The target is a STAS domain-containing protein, and this sequence may cover just one domain of it: MHEQNNRTDPAGEPDGASVDVADELVGASIDEVSGVERDPGDVGVIVGSQRVRIVLAGEIDIDLEHDLRDAIGDAEDTGLPIEIDAHHVTFIDSSGVSFLAELASRANPPVRVLRAPPSMRFLLTVTRLDELVELVDVDPGLD

Its site is a patch of helices and loops, met by a 74-residue minibinder that starts as: PSPLYLMNFLKYNAKDYSEEEIRRIVEEILREQGIEPDEVKVEKRVLPDGDINLTVIIYGDGEKAVLRFRLPAQ

The predicted pose of the binder on its target:
Amino acid sequence: MHEQNNRTDPAGEPDGASVDVADELVGASIDEVSGVERDPGDVGVIVGSQRVRIVLAGEIDIDLEHDLRDAIGDAEDTGLPIEIDAHHVTFIDSSGVSFLAELASRANPPVRVLRAPPSMRFLLTVTRLDELVELVDVDPGLD
Amino acid sequence: PSPLYLMNFLKYNAKDYSEEEIRRIVEEILREQGIEPDEVKVEKRVLPDGDINLTVIIYGDGEKAVLRFRLPAQ
Repeated sequence: MHEQNNRTDPAGEPDGASVDVADELVGASIDEVSGVERDPGDVGVIVGSQRVRIVLAGEIDIDLEHDLRDAIGDAEDTGLPIEIDAHHVTFIDSSGVSFLAELASRANPPVRVLRAPPSMRFLLTVTRLDELVELVDVDPGLD
Repeated sequence: PSPLYLMNFLKYNAKDYSEEEIRRIVEEILREQGIEPDEVKVEKRVLPDGDINLTVIIYGDGEKAVLRFRLPAQ
């Protein structure tokens, strides 16, 4: 299933809800086209049958605090082993690192951090957070 | 060195040091951890509300690690 919407379409959308009249969505338009070069942070949770995965993307900073807290709570509530997919993280500050450390200190079994970019792996090494999590350099799959 | 020693320095002590002093101290911390950095860059920016954005970039072994902290003005 790959169309998250069964309505694809630009083909039937006269309004500016779709991309066709980006004027009404000034904020969204500006983000991509007007040269905002930052990758806004995002967090998602994927609940599998055997594991729960927190997916991080973009810049992980204080603006993401509430979403991170909610995602961590949702993941912990499943009772499943927790993985963090860090493949698309482009930037992280002390609040992001602090959330990772707090999660890691509570998790049982230990959290696995998947596909952390080379710079994030180096960050985890210099802070020694790599002693609190398991770094996995490949995507092991959900099974 | 104990886990999180670098983080604790940056969170609680670094605001009182110049960028150059922070650079030297970070390099010393890393060397004690067995990490030989190629370069450490430090930038302090005062925000409109008086808080400080501290950015620390550590280069080593062909990589860079980027940390940002928002430090209270006190």

The target offers hydrophobic side chains at F122, L123 and V126, followed by T127 and R128, along with a stretch from F91 to S98. All structures and outcomes here are computed predictions about the interface, not measurements. Each trial makes one swap in the current lead, the best design so far.

What does A to F at position 65, in the binder's third strand, do? Predicted binding is much weaker. Alanine rests against target F122 and L123, whereas the phenylalanine variant cannot be placed on the target with confidence. The ring probably lacks room.

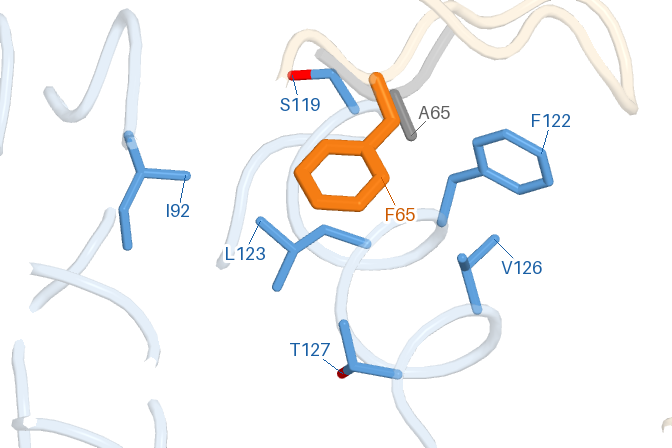
A to F at position 65, with the old side chain gray, the new one orange, and target residues including F122 and L123 blue. Only one of the repeated predictions is pictured each time, with dashes for its possible hydrogen bonds; the description keeps to bonds found in a majority of the models.

How about A to L at position 65? This is computed to be unfavorable. Leucine keeps target F122 and L123 and reaches V126, but the binder shifts, parting its I58 from V126 and its L67 from L123. Extra bulk seems to push neighbors off the surface.

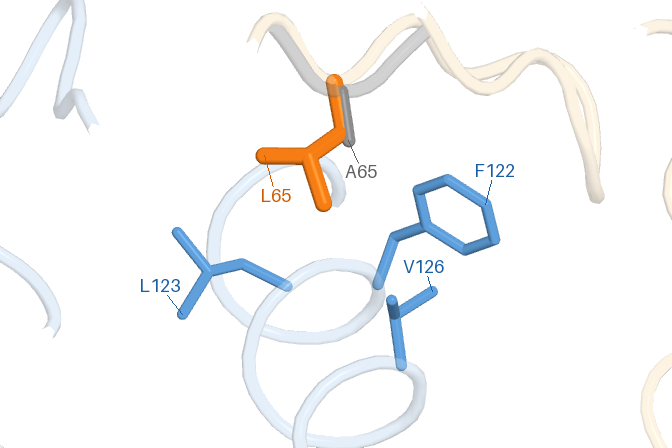
A to L at position 65, overlaid on the new pose, with target F122, L123 and V126.

What comes of D to Y at position 61, in a binder loop? The design is predicted to bind more tightly and becomes the current lead. Aspartate has no steady partner, while tyrosine lies against target F122, plausibly covering more of that hydrophobic ring.

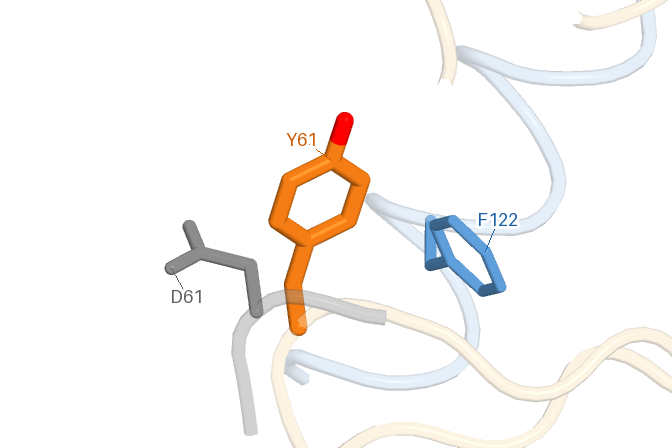
D to Y at position 61, with target F122.

Does S to P at position 2, in the binder's opening loop, matter? It is predicted to be advantageous and is carried forward. Serine makes no lasting contact, and proline only grazes target R128. That explains little, though proline may help by stiffening the loop.

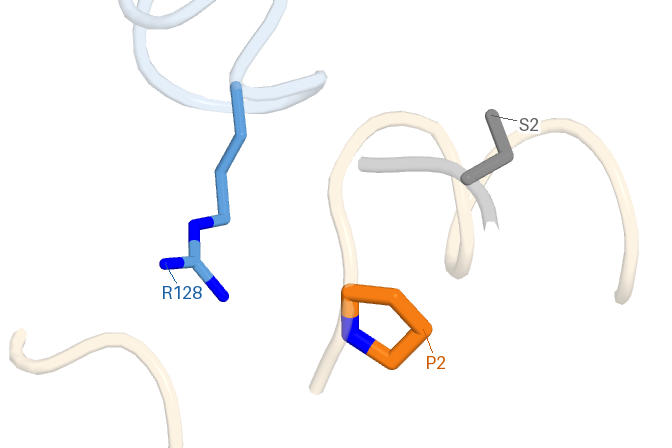
S to P at position 2, overlaid on the new pose, with target R128.

And K to P at position 64, in the third strand? The swap is predicted to be very damaging. Lysine brushes target S119 and F122, and proline only F122, while binder L4 gains packing against target T127. The likelier cause lies in the backbone: proline lacks an amide hydrogen and often distorts strands.

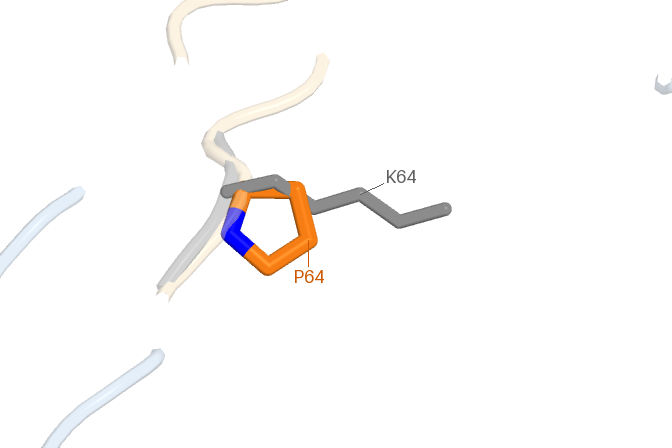
K to P at position 64, overlaid on the new pose.

What happens with L to I at position 30, in the binder's second helix? Predicted binding is about the same, and leucine stays. Isoleucine gives up leucine's contact with target V126 and the binder repositions, so that contact may be dispensable.

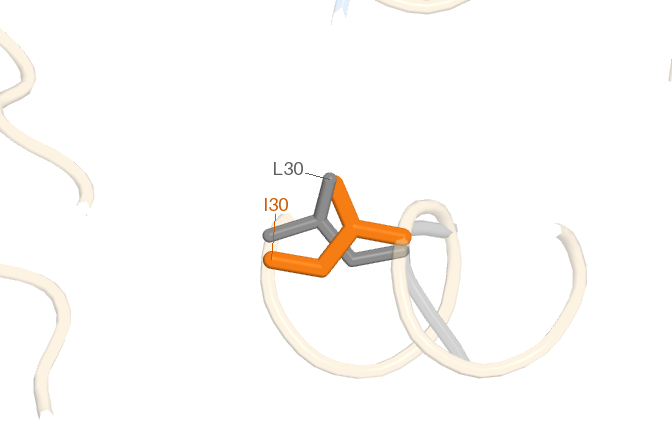
L to I at position 30, overlaid on the new pose.

How does P to H at position 3, in the opening loop, fare? It is computed to be highly unfavorable. Proline sits against target R128 and L132. Histidine keeps L132 and hydrogen-bonds to target E131, but the backbone hydrogen bonds from binder P1 to target R128 and binder L4 to target T127 disappear, and binder M7 leaves target S98. Proline probably shapes the loop for those bonds.

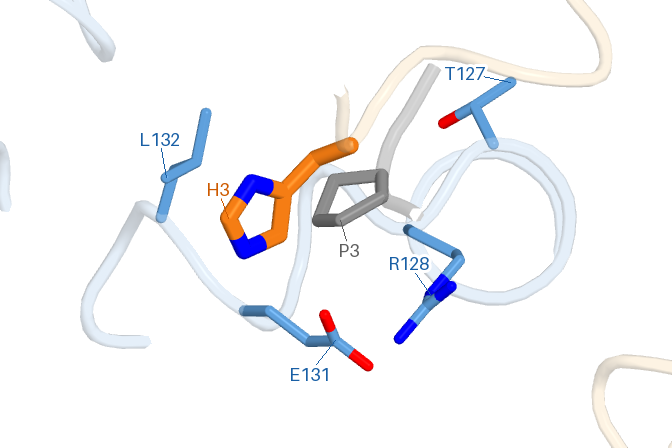
P to H at position 3, with target T127, R128, E131 and L132.

What about M to V at position 7, in the binder's first helix? The variant is predicted to bind more weakly. Methionine spans target S94, V97, S98 and T127, while the shorter valine reaches only T127. New packing between binder R68 and target F91 apparently cannot compensate.

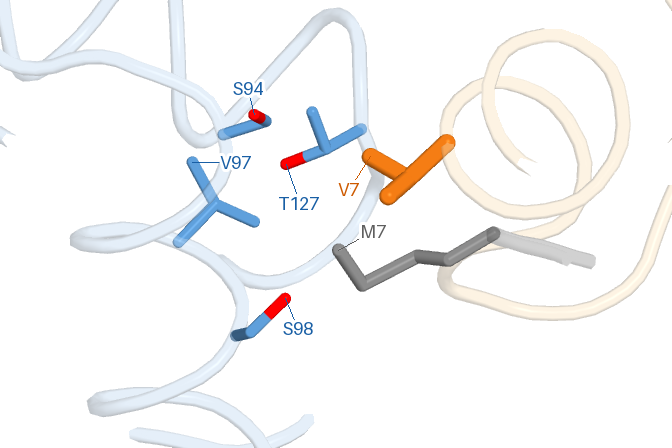
M to V at position 7, with target S94, V97, S98 and T127.

What follows from A to K at position 65? Predicted binding is far weaker. Alanine's fit against target F122 and L123 gives way to a complex that cannot be modelled reliably. As with phenylalanine and leucine, size is the likely problem, here compounded by charge.

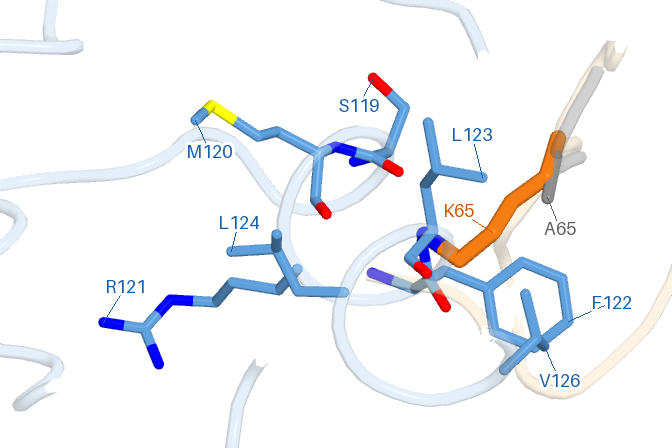
A to K at position 65, overlaid on the earlier pose, with target residues including F122, L123 and V126.

How does L to K at position 67, further along that strand, turn out? It is predicted to be severely damaging. Leucine nestles against target S94 and L123, and with lysine no dependable arrangement emerges. Burying a charge beside L123 would presumably be costly.

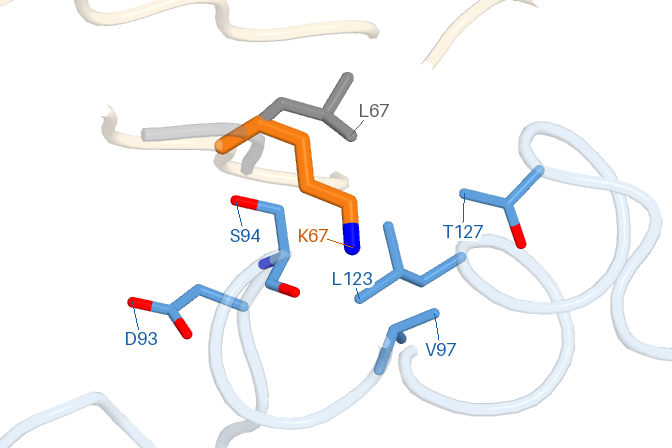
L to K at position 67, overlaid on the earlier pose, with target residues including S94 and L123.

What does V to L at position 66, next door, do? Predicted binding is weaker. Valine touches target F91 and D93 and forms a backbone-to-backbone hydrogen bond with S94, while leucine retains only F91. Valine's branched shape favors strands and may keep that bond aligned.

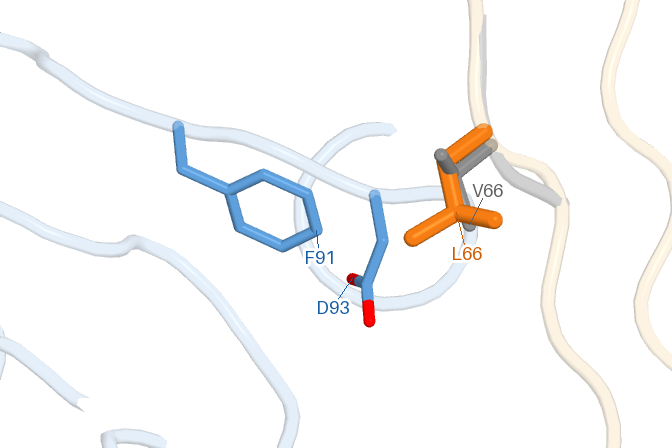
V to L at position 66, with target F91 and D93.

And L to H at position 67? The design is predicted to bind much more weakly. Without leucine against target S94 and L123, the binder's placement is again uncertain. Together with lysine, this suggests that polar side chains suit the spot poorly.

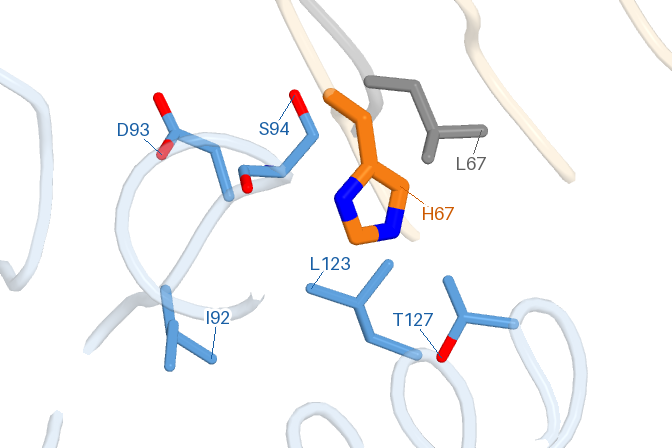
L to H at position 67, overlaid on the earlier pose, with target residues including S94 and L123.

Does Q to M at position 33, in the second helix, make a difference? It is predicted to be tolerated, without gain, so glutamine stays. Glutamine hydrogen-bonds to the backbone of target V126 and leans on R128. Methionine packs against both, perhaps offsetting the lost bond.

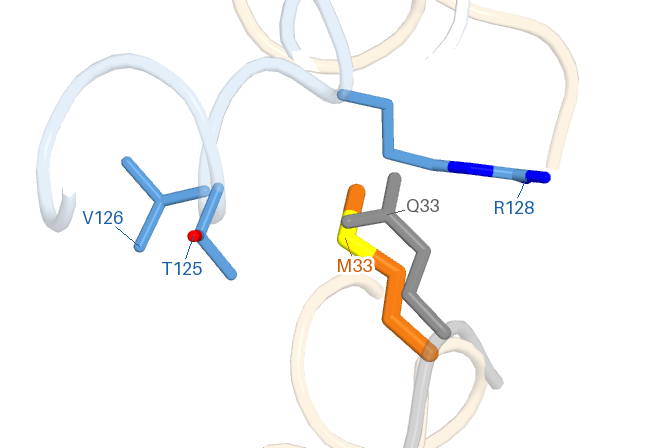
Q to M at position 33, with target T125, V126 and R128.

What about R to Y at position 45, in the binder's first strand? Predicted binding is essentially unchanged, and the current lead stands. Although the binder moves, neither side chain engages the target consistently.

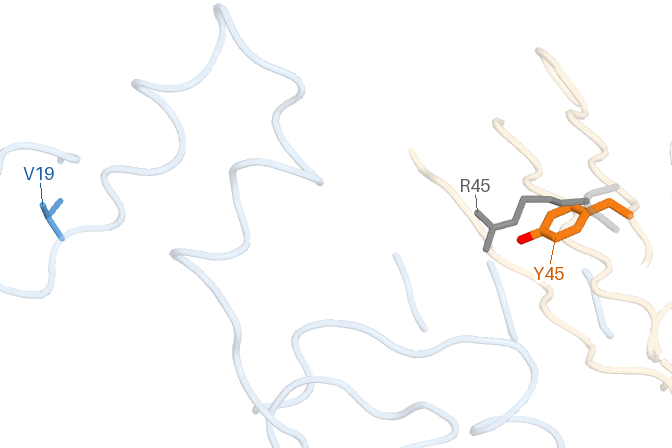
R to Y at position 45, with target V19.

How does F to H at position 69, in the third strand, fare? The swap is computed to be about neutral and is not kept. Phenylalanine presses on target S94, which histidine merely skims. Meanwhile binder E43 and T55 pick up target I30, possibly balancing the loss.

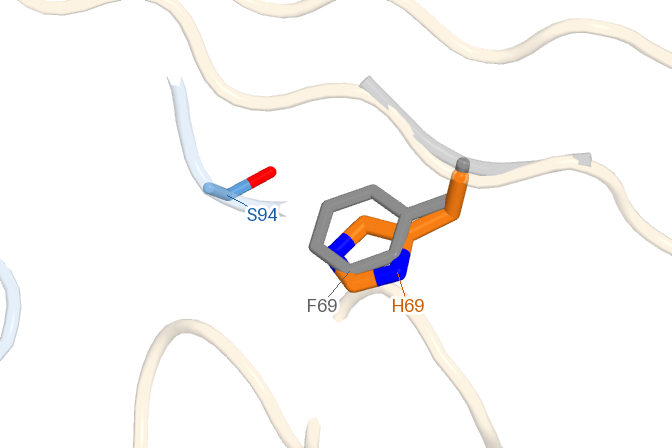
F to H at position 69, overlaid on the new pose, with target S94.

What comes of M to T at position 7? It is computed to be unfavorable. Threonine loses target S98 and only grazes S94, V97 and T127, although binder L6 now meets target V126. Like valine, it seems too short to replace methionine.

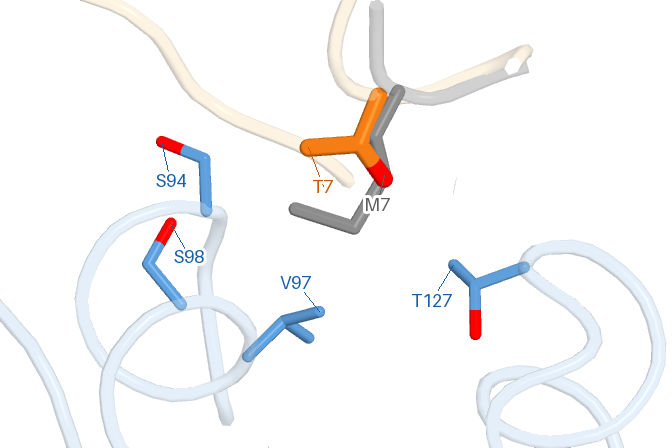
M to T at position 7, with target S94, V97, S98 and T127.

What happens with L to G at position 4, in the opening loop? Predicted binding is stronger, making this the current lead. Glycine sheds leucine's contacts with target A101 and L129 but preserves the backbone hydrogen bond with T127. The contacts do not explain the gain, though glycine may let the loop settle with less strain.

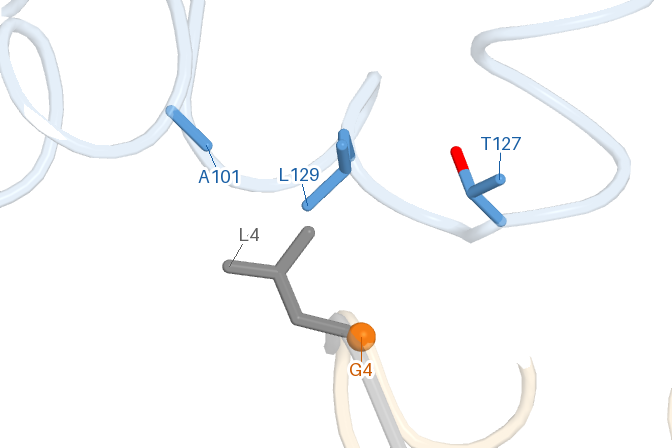
L to G at position 4, with target A101, T127 and L129.

What does I to G at position 58, in the binder's second strand, do? The variant is predicted to bind far more weakly. Isoleucine covers target F122 and V126, whereas glycine scarcely reaches F122 and the binder shifts. The swap probably leaves a hydrophobic gap and may loosen the strand.

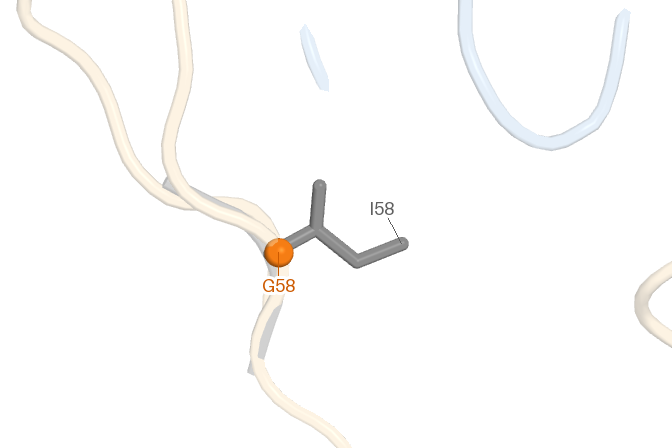
I to G at position 58, overlaid on the new pose.

The best design combines S to P at position 2, L to G at position 4 and D to Y at position 61. It has a confidently modelled interface and is predicted to bind much more tightly than the start: PPPGYLMNFLKYNAKDYSEEEIRRIVEEILREQGIEPDEVKVEKRVLPDGDINLTVIIYGYGEKAVLRFRLPAQ

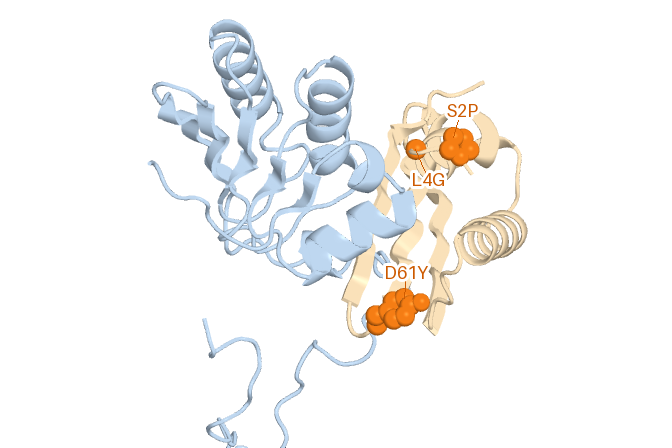
The final complex, with the target pale blue, the binder pale orange and the changed side chains as orange spheres.

Against this target, the predictions favor a close hydrophobic fit around its F122, L123 and V126. On the binder, that means a small alanine at 65, larger nonpolar side chains at 58 and 67, and tyrosine at 61. They also favor valine at 66, with its backbone bonded to target S94, and a long, flexible methionine at 7. In the opening loop, they prefer prolines at 2 and 3 and glycine at 4, with the backbone hydrogen bonds to target T127 and R128 intact.

Binder positions 30, 33, 45 and 69 are predicted to tolerate the swaps tried. The changes to avoid are bulk at 65, polarity or charge at 67, short side chains at 7, glycine at 58, proline at 64, leucine at 66 and histidine at 3.